Scientist: What surface does this nanobody cover?

Colleague: A largely helical face of a bacterial terminase, where hydrophobic side chains lie among positively charged ones, plus an adjoining loop. All structures and binding effects here are computed, not measured.

Scientist: The target sequence is: MSLADEVKELTGGRSVSAFDRVAVETVAALSYRLKEARLVLEEEGCVVDGRPHPATEVEARCSAELRGWVRSRPDLFGEQKSSGPSGLRKFEPKIV

The starting binder is: EVQLVESGGGLVQAGGSLRLSCVASGITVRTSFLAWYRQPPGNERDWVATIDGSSIDYADSVKGRFTVSRDNAKNTLYLQMNSLEPEDTATYYCWDALDLIWGQGTLVTVSS

Numbering runs sequentially along each chain, with no antibody scheme. Each variant is built on the incumbent, the best design so far, and compared with it.

One variant puts asparagine in place of Thr28 in CDR1 and leucine in place of Ala97 in CDR3. Thr28 has no stable contact, while Ala97 makes a backbone hydrogen bond to target Ser31. What happens?

Colleague: The pair is predicted to be helpful and becomes the incumbent. The binder shifts, Leu97 meets target Leu66, and Asn28 stays free. Binder Tyr37 gains a hydrogen bond to target Pro74's backbone, while binder Asp99 loses its salt bridge. Added hydrophobic packing may explain the gain, but neither edit is isolated.

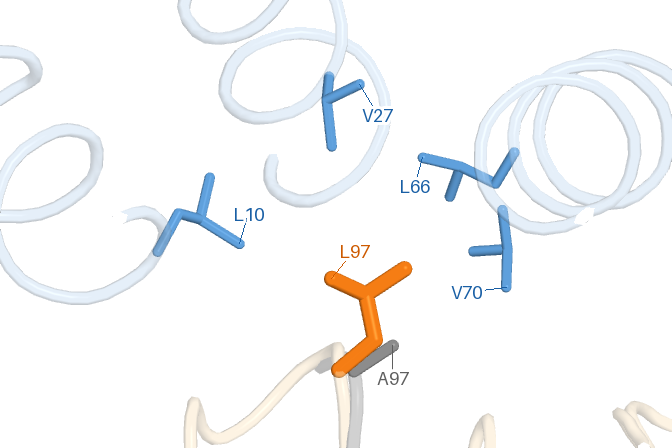
Leucine in place of Ala97 (old side chain gray, new orange), with target Leu10, Val27, Leu66 and Val70 in blue. Throughout, dashed lines are the polar contacts of just the one model drawn; the description keeps to bonds found in a majority of the models.

Scientist: And phenylalanine in place of Thr50, a CDR2 residue resting against target Arg67?

Colleague: That is predicted to be very harmful. The ring reaches target Arg67, Val70 and Arg71, but binder Trp95 leaves Val70 and the Tyr37 hydrogen bond disappears. The bulk probably disturbs neighbouring contacts.

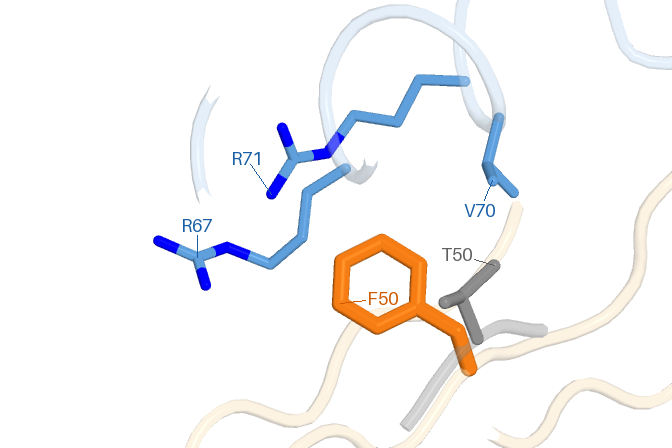
Phenylalanine in place of Thr50, with target Arg67, Val70 and Arg71.

Scientist: Asp52, in CDR2, forms a salt bridge with target Arg38 and a hydrogen bond with Ser63. What about isoleucine in place of Asp52?

Colleague: The prediction is severe harm, with no reliable binding arrangement. Isoleucine offers neither charge nor a hydrogen-bonding side chain, so a polar anchor is presumably lost.

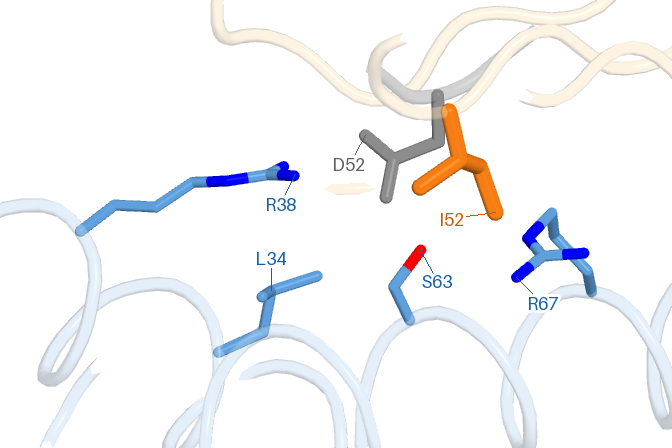
Isoleucine in place of Asp52, overlaid on the earlier pose, with target Arg38 and Ser63.

Scientist: Take alanine in place of Asp52 together with tyrosine in place of Thr31, whose CDR1 backbone also bonds to target Arg38.

Colleague: Together they are predicted to be very harmful, leaving the binder's position uncertain. Losing the aspartate again could suffice, though this variant cannot separate the edits.

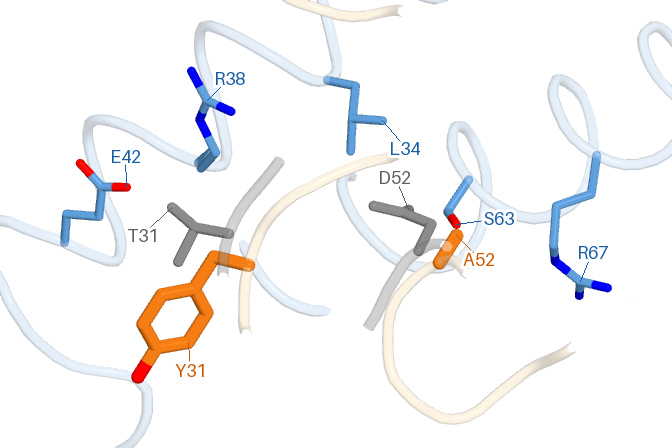
Alanine in place of Asp52 and tyrosine in place of Thr31, with target Arg38, Glu42 and Ser63.

Scientist: Phe33, in CDR1, lies against target Leu66, Arg67 and Val70. How does alanine in place of Phe33 fare?

Colleague: It is predicted to be highly harmful, and no dependable complex emerges. A methyl group probably leaves too much of that patch uncovered.

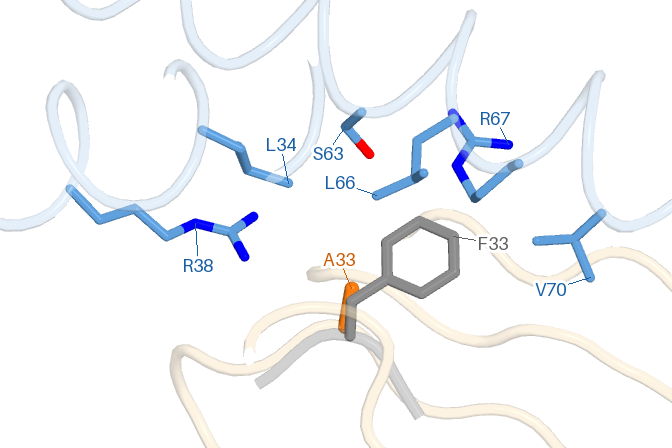
Alanine in place of Phe33, with target Leu66, Arg67 and Val70.

Scientist: And tryptophan in place of Phe33, over the same patch?

Colleague: This too is predicted to be very harmful, with no trustworthy placement. The double ring may be too large, suggesting that fit matters beyond hydrophobicity.

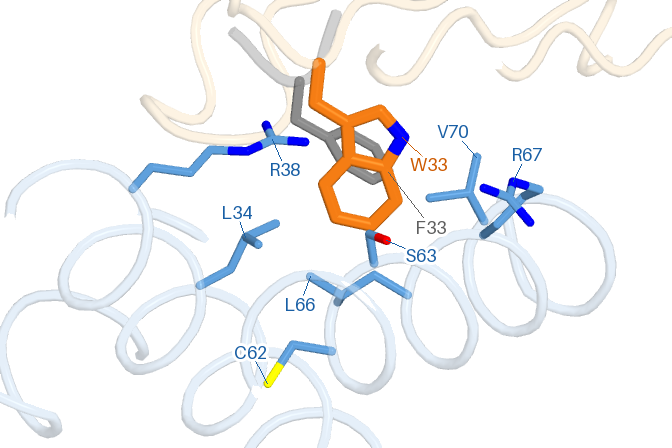
Tryptophan in place of Phe33, with target Leu66, Arg67 and Val70.

Scientist: Another variant has threonine in place of Ser32, which grazes target Arg38 from CDR1, and tyrosine in place of Leu98. That CDR3 leucine contacts target Ser31, Leu34 and Lys35, with a backbone hydrogen bond to Lys35.

Colleague: The combination is predicted to be strongly harmful. Thr32 has no lasting contact, while Tyr98 keeps Leu34 and hydrogen bonds to Arg38. The binder moves, and its Tyr37 bond and Trp95 contact with target Val70 are lost. Either edit could be responsible.

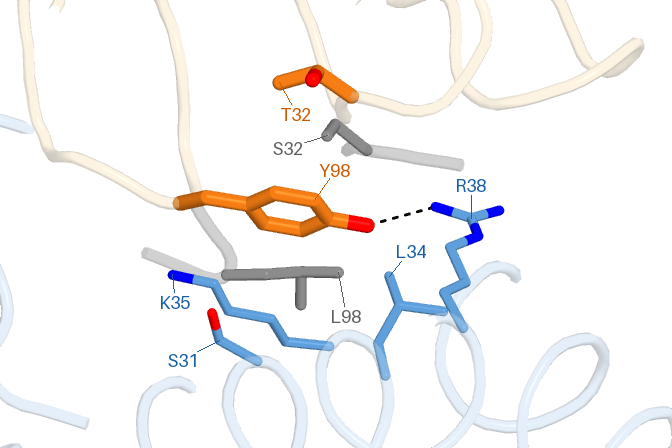
Tyrosine in place of Leu98 and threonine in place of Ser32, with target Ser31, Leu34, Lys35 and Arg38.

Scientist: What about glycine in place of Leu98, at that same site?

Colleague: Great harm is predicted. The backbone bond to target Lys35 survives, but the packing vanishes, so the side chain itself appears to matter.

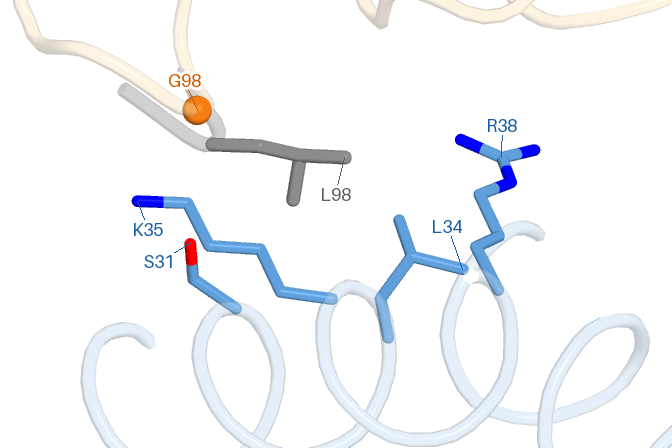
Glycine in place of Leu98, with target Ser31, Leu34 and Lys35.

Scientist: And glycine in place of Ser32, with its faint touch on target Arg38?

Colleague: It is predicted to be harmful, though less drastically. Gly32 has no stable contact, the binder shifts, and its Trp95 leaves target Val70. Direct contacts explain little; serine may support the loop's shape.

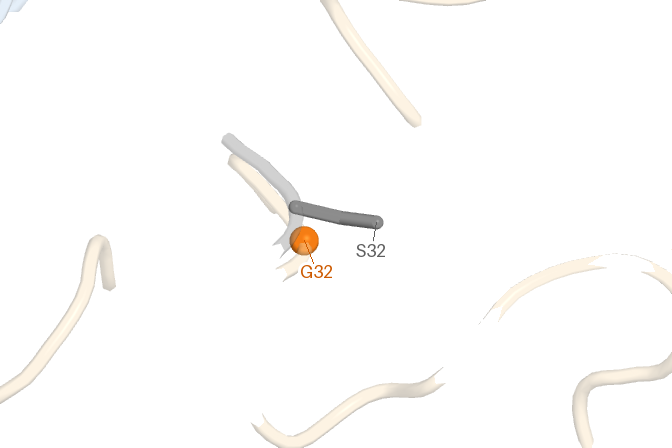
Glycine in place of Ser32, with no target residue near enough to draw.

Scientist: How about leucine in place of Phe33, against target Leu66, Arg67 and Val70?

Colleague: Leucine is predicted to be very harmful, giving no convincing binding geometry. Although hydrophobic, it presumably cannot reproduce the flat ring's fit.

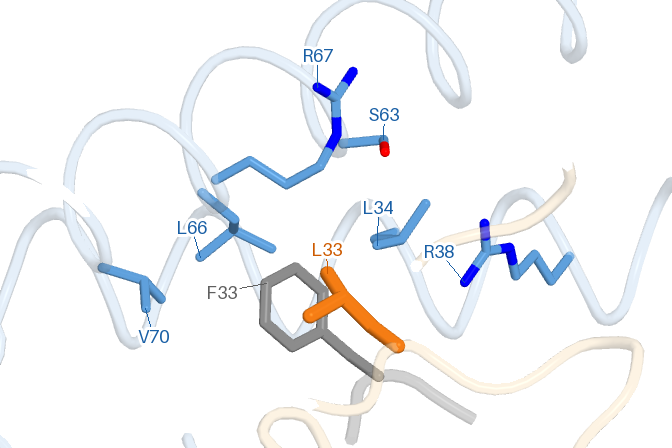
Leucine in place of Phe33, with target Leu66, Arg67 and Val70.

Scientist: And serine in place of Leu98, beside target Ser31, Leu34 and Lys35?

Colleague: The edit is predicted to be severely harmful. Ser98 only brushes Lys35, and the binder shifts. A small polar group seems a poor substitute for leucine's hydrophobic surface.

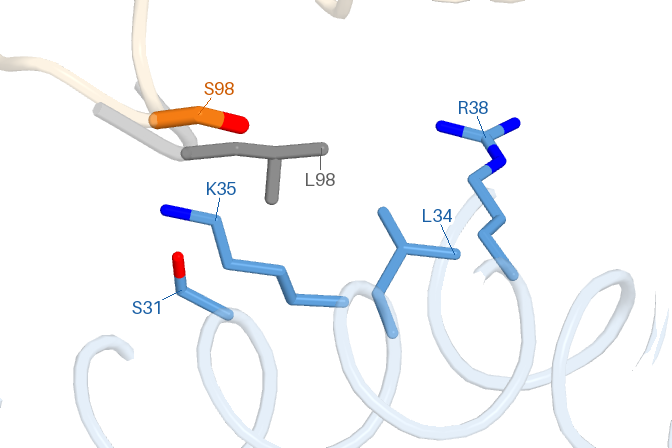
Serine in place of Leu98, with target Ser31, Leu34 and Lys35.

Scientist: What does tyrosine in place of Thr31 do alone, where the backbone bonds to target Arg38?

Colleague: It is predicted to be helpful, and this variant becomes the incumbent. The backbone bond remains, and framework Glu44 now meets target Lys81. The ring gains no steady contact, so the cause is unclear. The result does implicate Ala52 in the earlier pair.

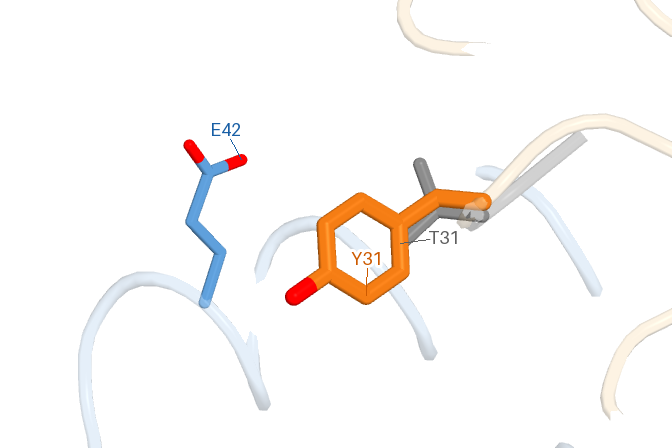
Tyrosine in place of Thr31, with target Glu42.

Scientist: Now tyrosine in place of Leu98 by itself, where leucine sits against target Ser31, Leu34 and Lys35?

Colleague: Even alone, it is predicted to be very harmful. Tyr98 touches Leu34 and Lys35 and bonds to Arg38, but the binder moves, and its Tyr31, Tyr37 and Arg45 lose hydrogen bonds. Accommodating the ring apparently costs more than it adds.

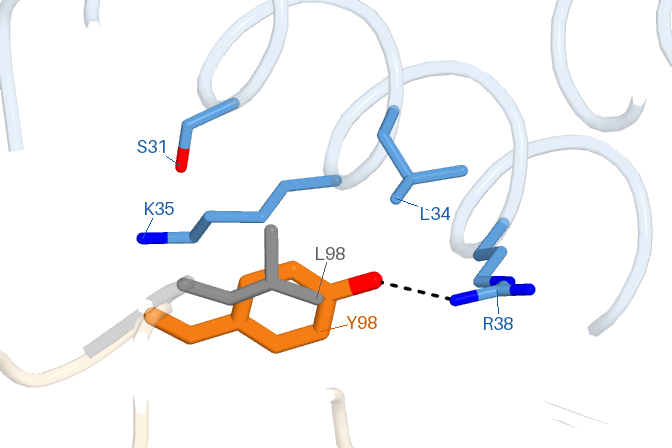
Tyrosine in place of Leu98, with target Ser31, Leu34, Lys35 and Arg38.

Scientist: And phenylalanine in place of Leu97, which contacts target Leu66?

Colleague: That is predicted to be highly harmful. Phe97 reaches target Leu10, Val70 and Phe77, but the binder shifts, its Phe33 leaves Val70, and its Tyr31 loses target Arg38. The larger residue probably displaces established contacts.

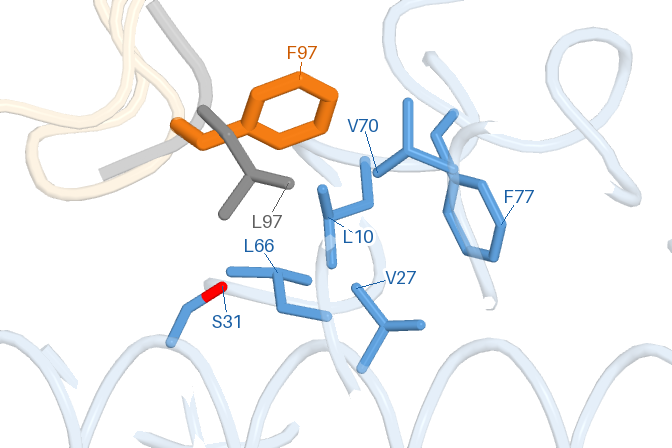
Phenylalanine in place of Leu97, with target Leu10, Leu66, Val70 and Phe77.

Scientist: Consider tryptophan in place of Tyr31, backbone-bonded to target Arg38, with tyrosine in place of Phe33, on target Leu66, Arg67 and Val70.

Colleague: The pair is predicted to be very harmful, with no credible docking. Position 33's intolerance makes the added hydroxyl a suspect, but neither edit is isolated.

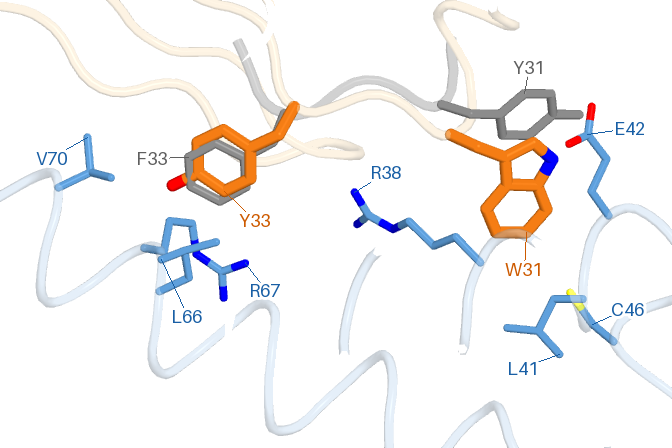
Tryptophan in place of Tyr31 and tyrosine in place of Phe33, with target Arg38, Leu66, Arg67 and Val70.

Scientist: What about isoleucine in place of Leu100, a CDR3 residue now touching target Met1, Glu9 and Leu10?

Colleague: This is predicted to be helpful and is carried forward. Ile100 keeps Glu9 and Leu10, trading Met1 for Glu6. Its different branching may suit that helix better.

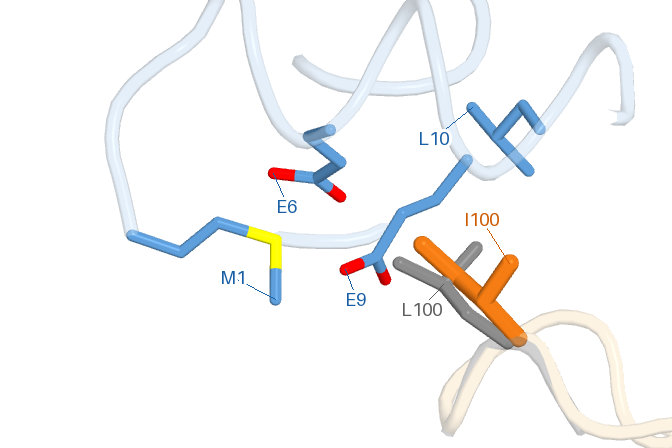
Isoleucine in place of Leu100, with target Met1, Glu6, Glu9 and Leu10.

Scientist: Which design is best overall?

Colleague: The one carrying Asn28, Tyr31, Leu97 and Ile100, predicted to be far better than the start, with a confidently modelled interface: EVQLVESGGGLVQAGGSLRLSCVASGINVRYSFLAWYRQPPGNERDWVATIDGSSIDYADSVKGRFTVSRDNAKNTLYLQMNSLEPEDTATYYCWDLLDIIWGQGTLVTVSS

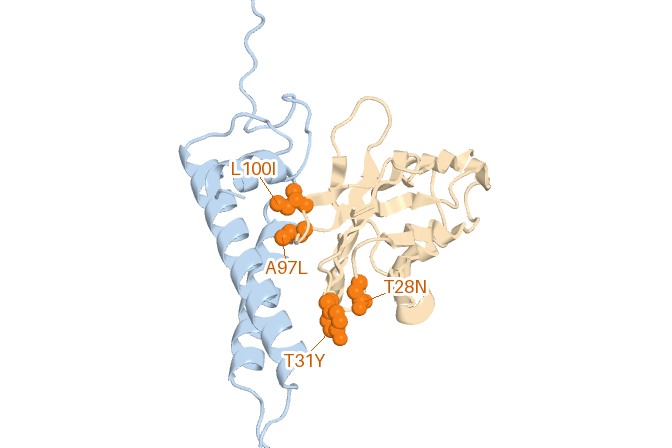
The final complex, target pale blue and binder pale orange, with changed side chains as orange spheres.

Scientist: So what does this target want from a binder?

Colleague: The predictions favor a close hydrophobic fit bordered by acidic residues. Binder Phe33 covers target Leu66, Arg67 and Val70, with binder Trp47 and Trp95 also meeting Val70. Binder Asp52 pairs with target Arg38, and Asp57, never varied, with Arg67. In CDR3, medium aliphatic side chains fare best: leucine at 97 and 98, isoleucine at 100. CDR1 favors tyrosine at 31 and serine at 32.

They argue against replacing Phe33, removing Asp52's charge, shrinking Leu98, or putting aromatic rings at 50, 97 or 98, where new contacts come at the expense of existing ones.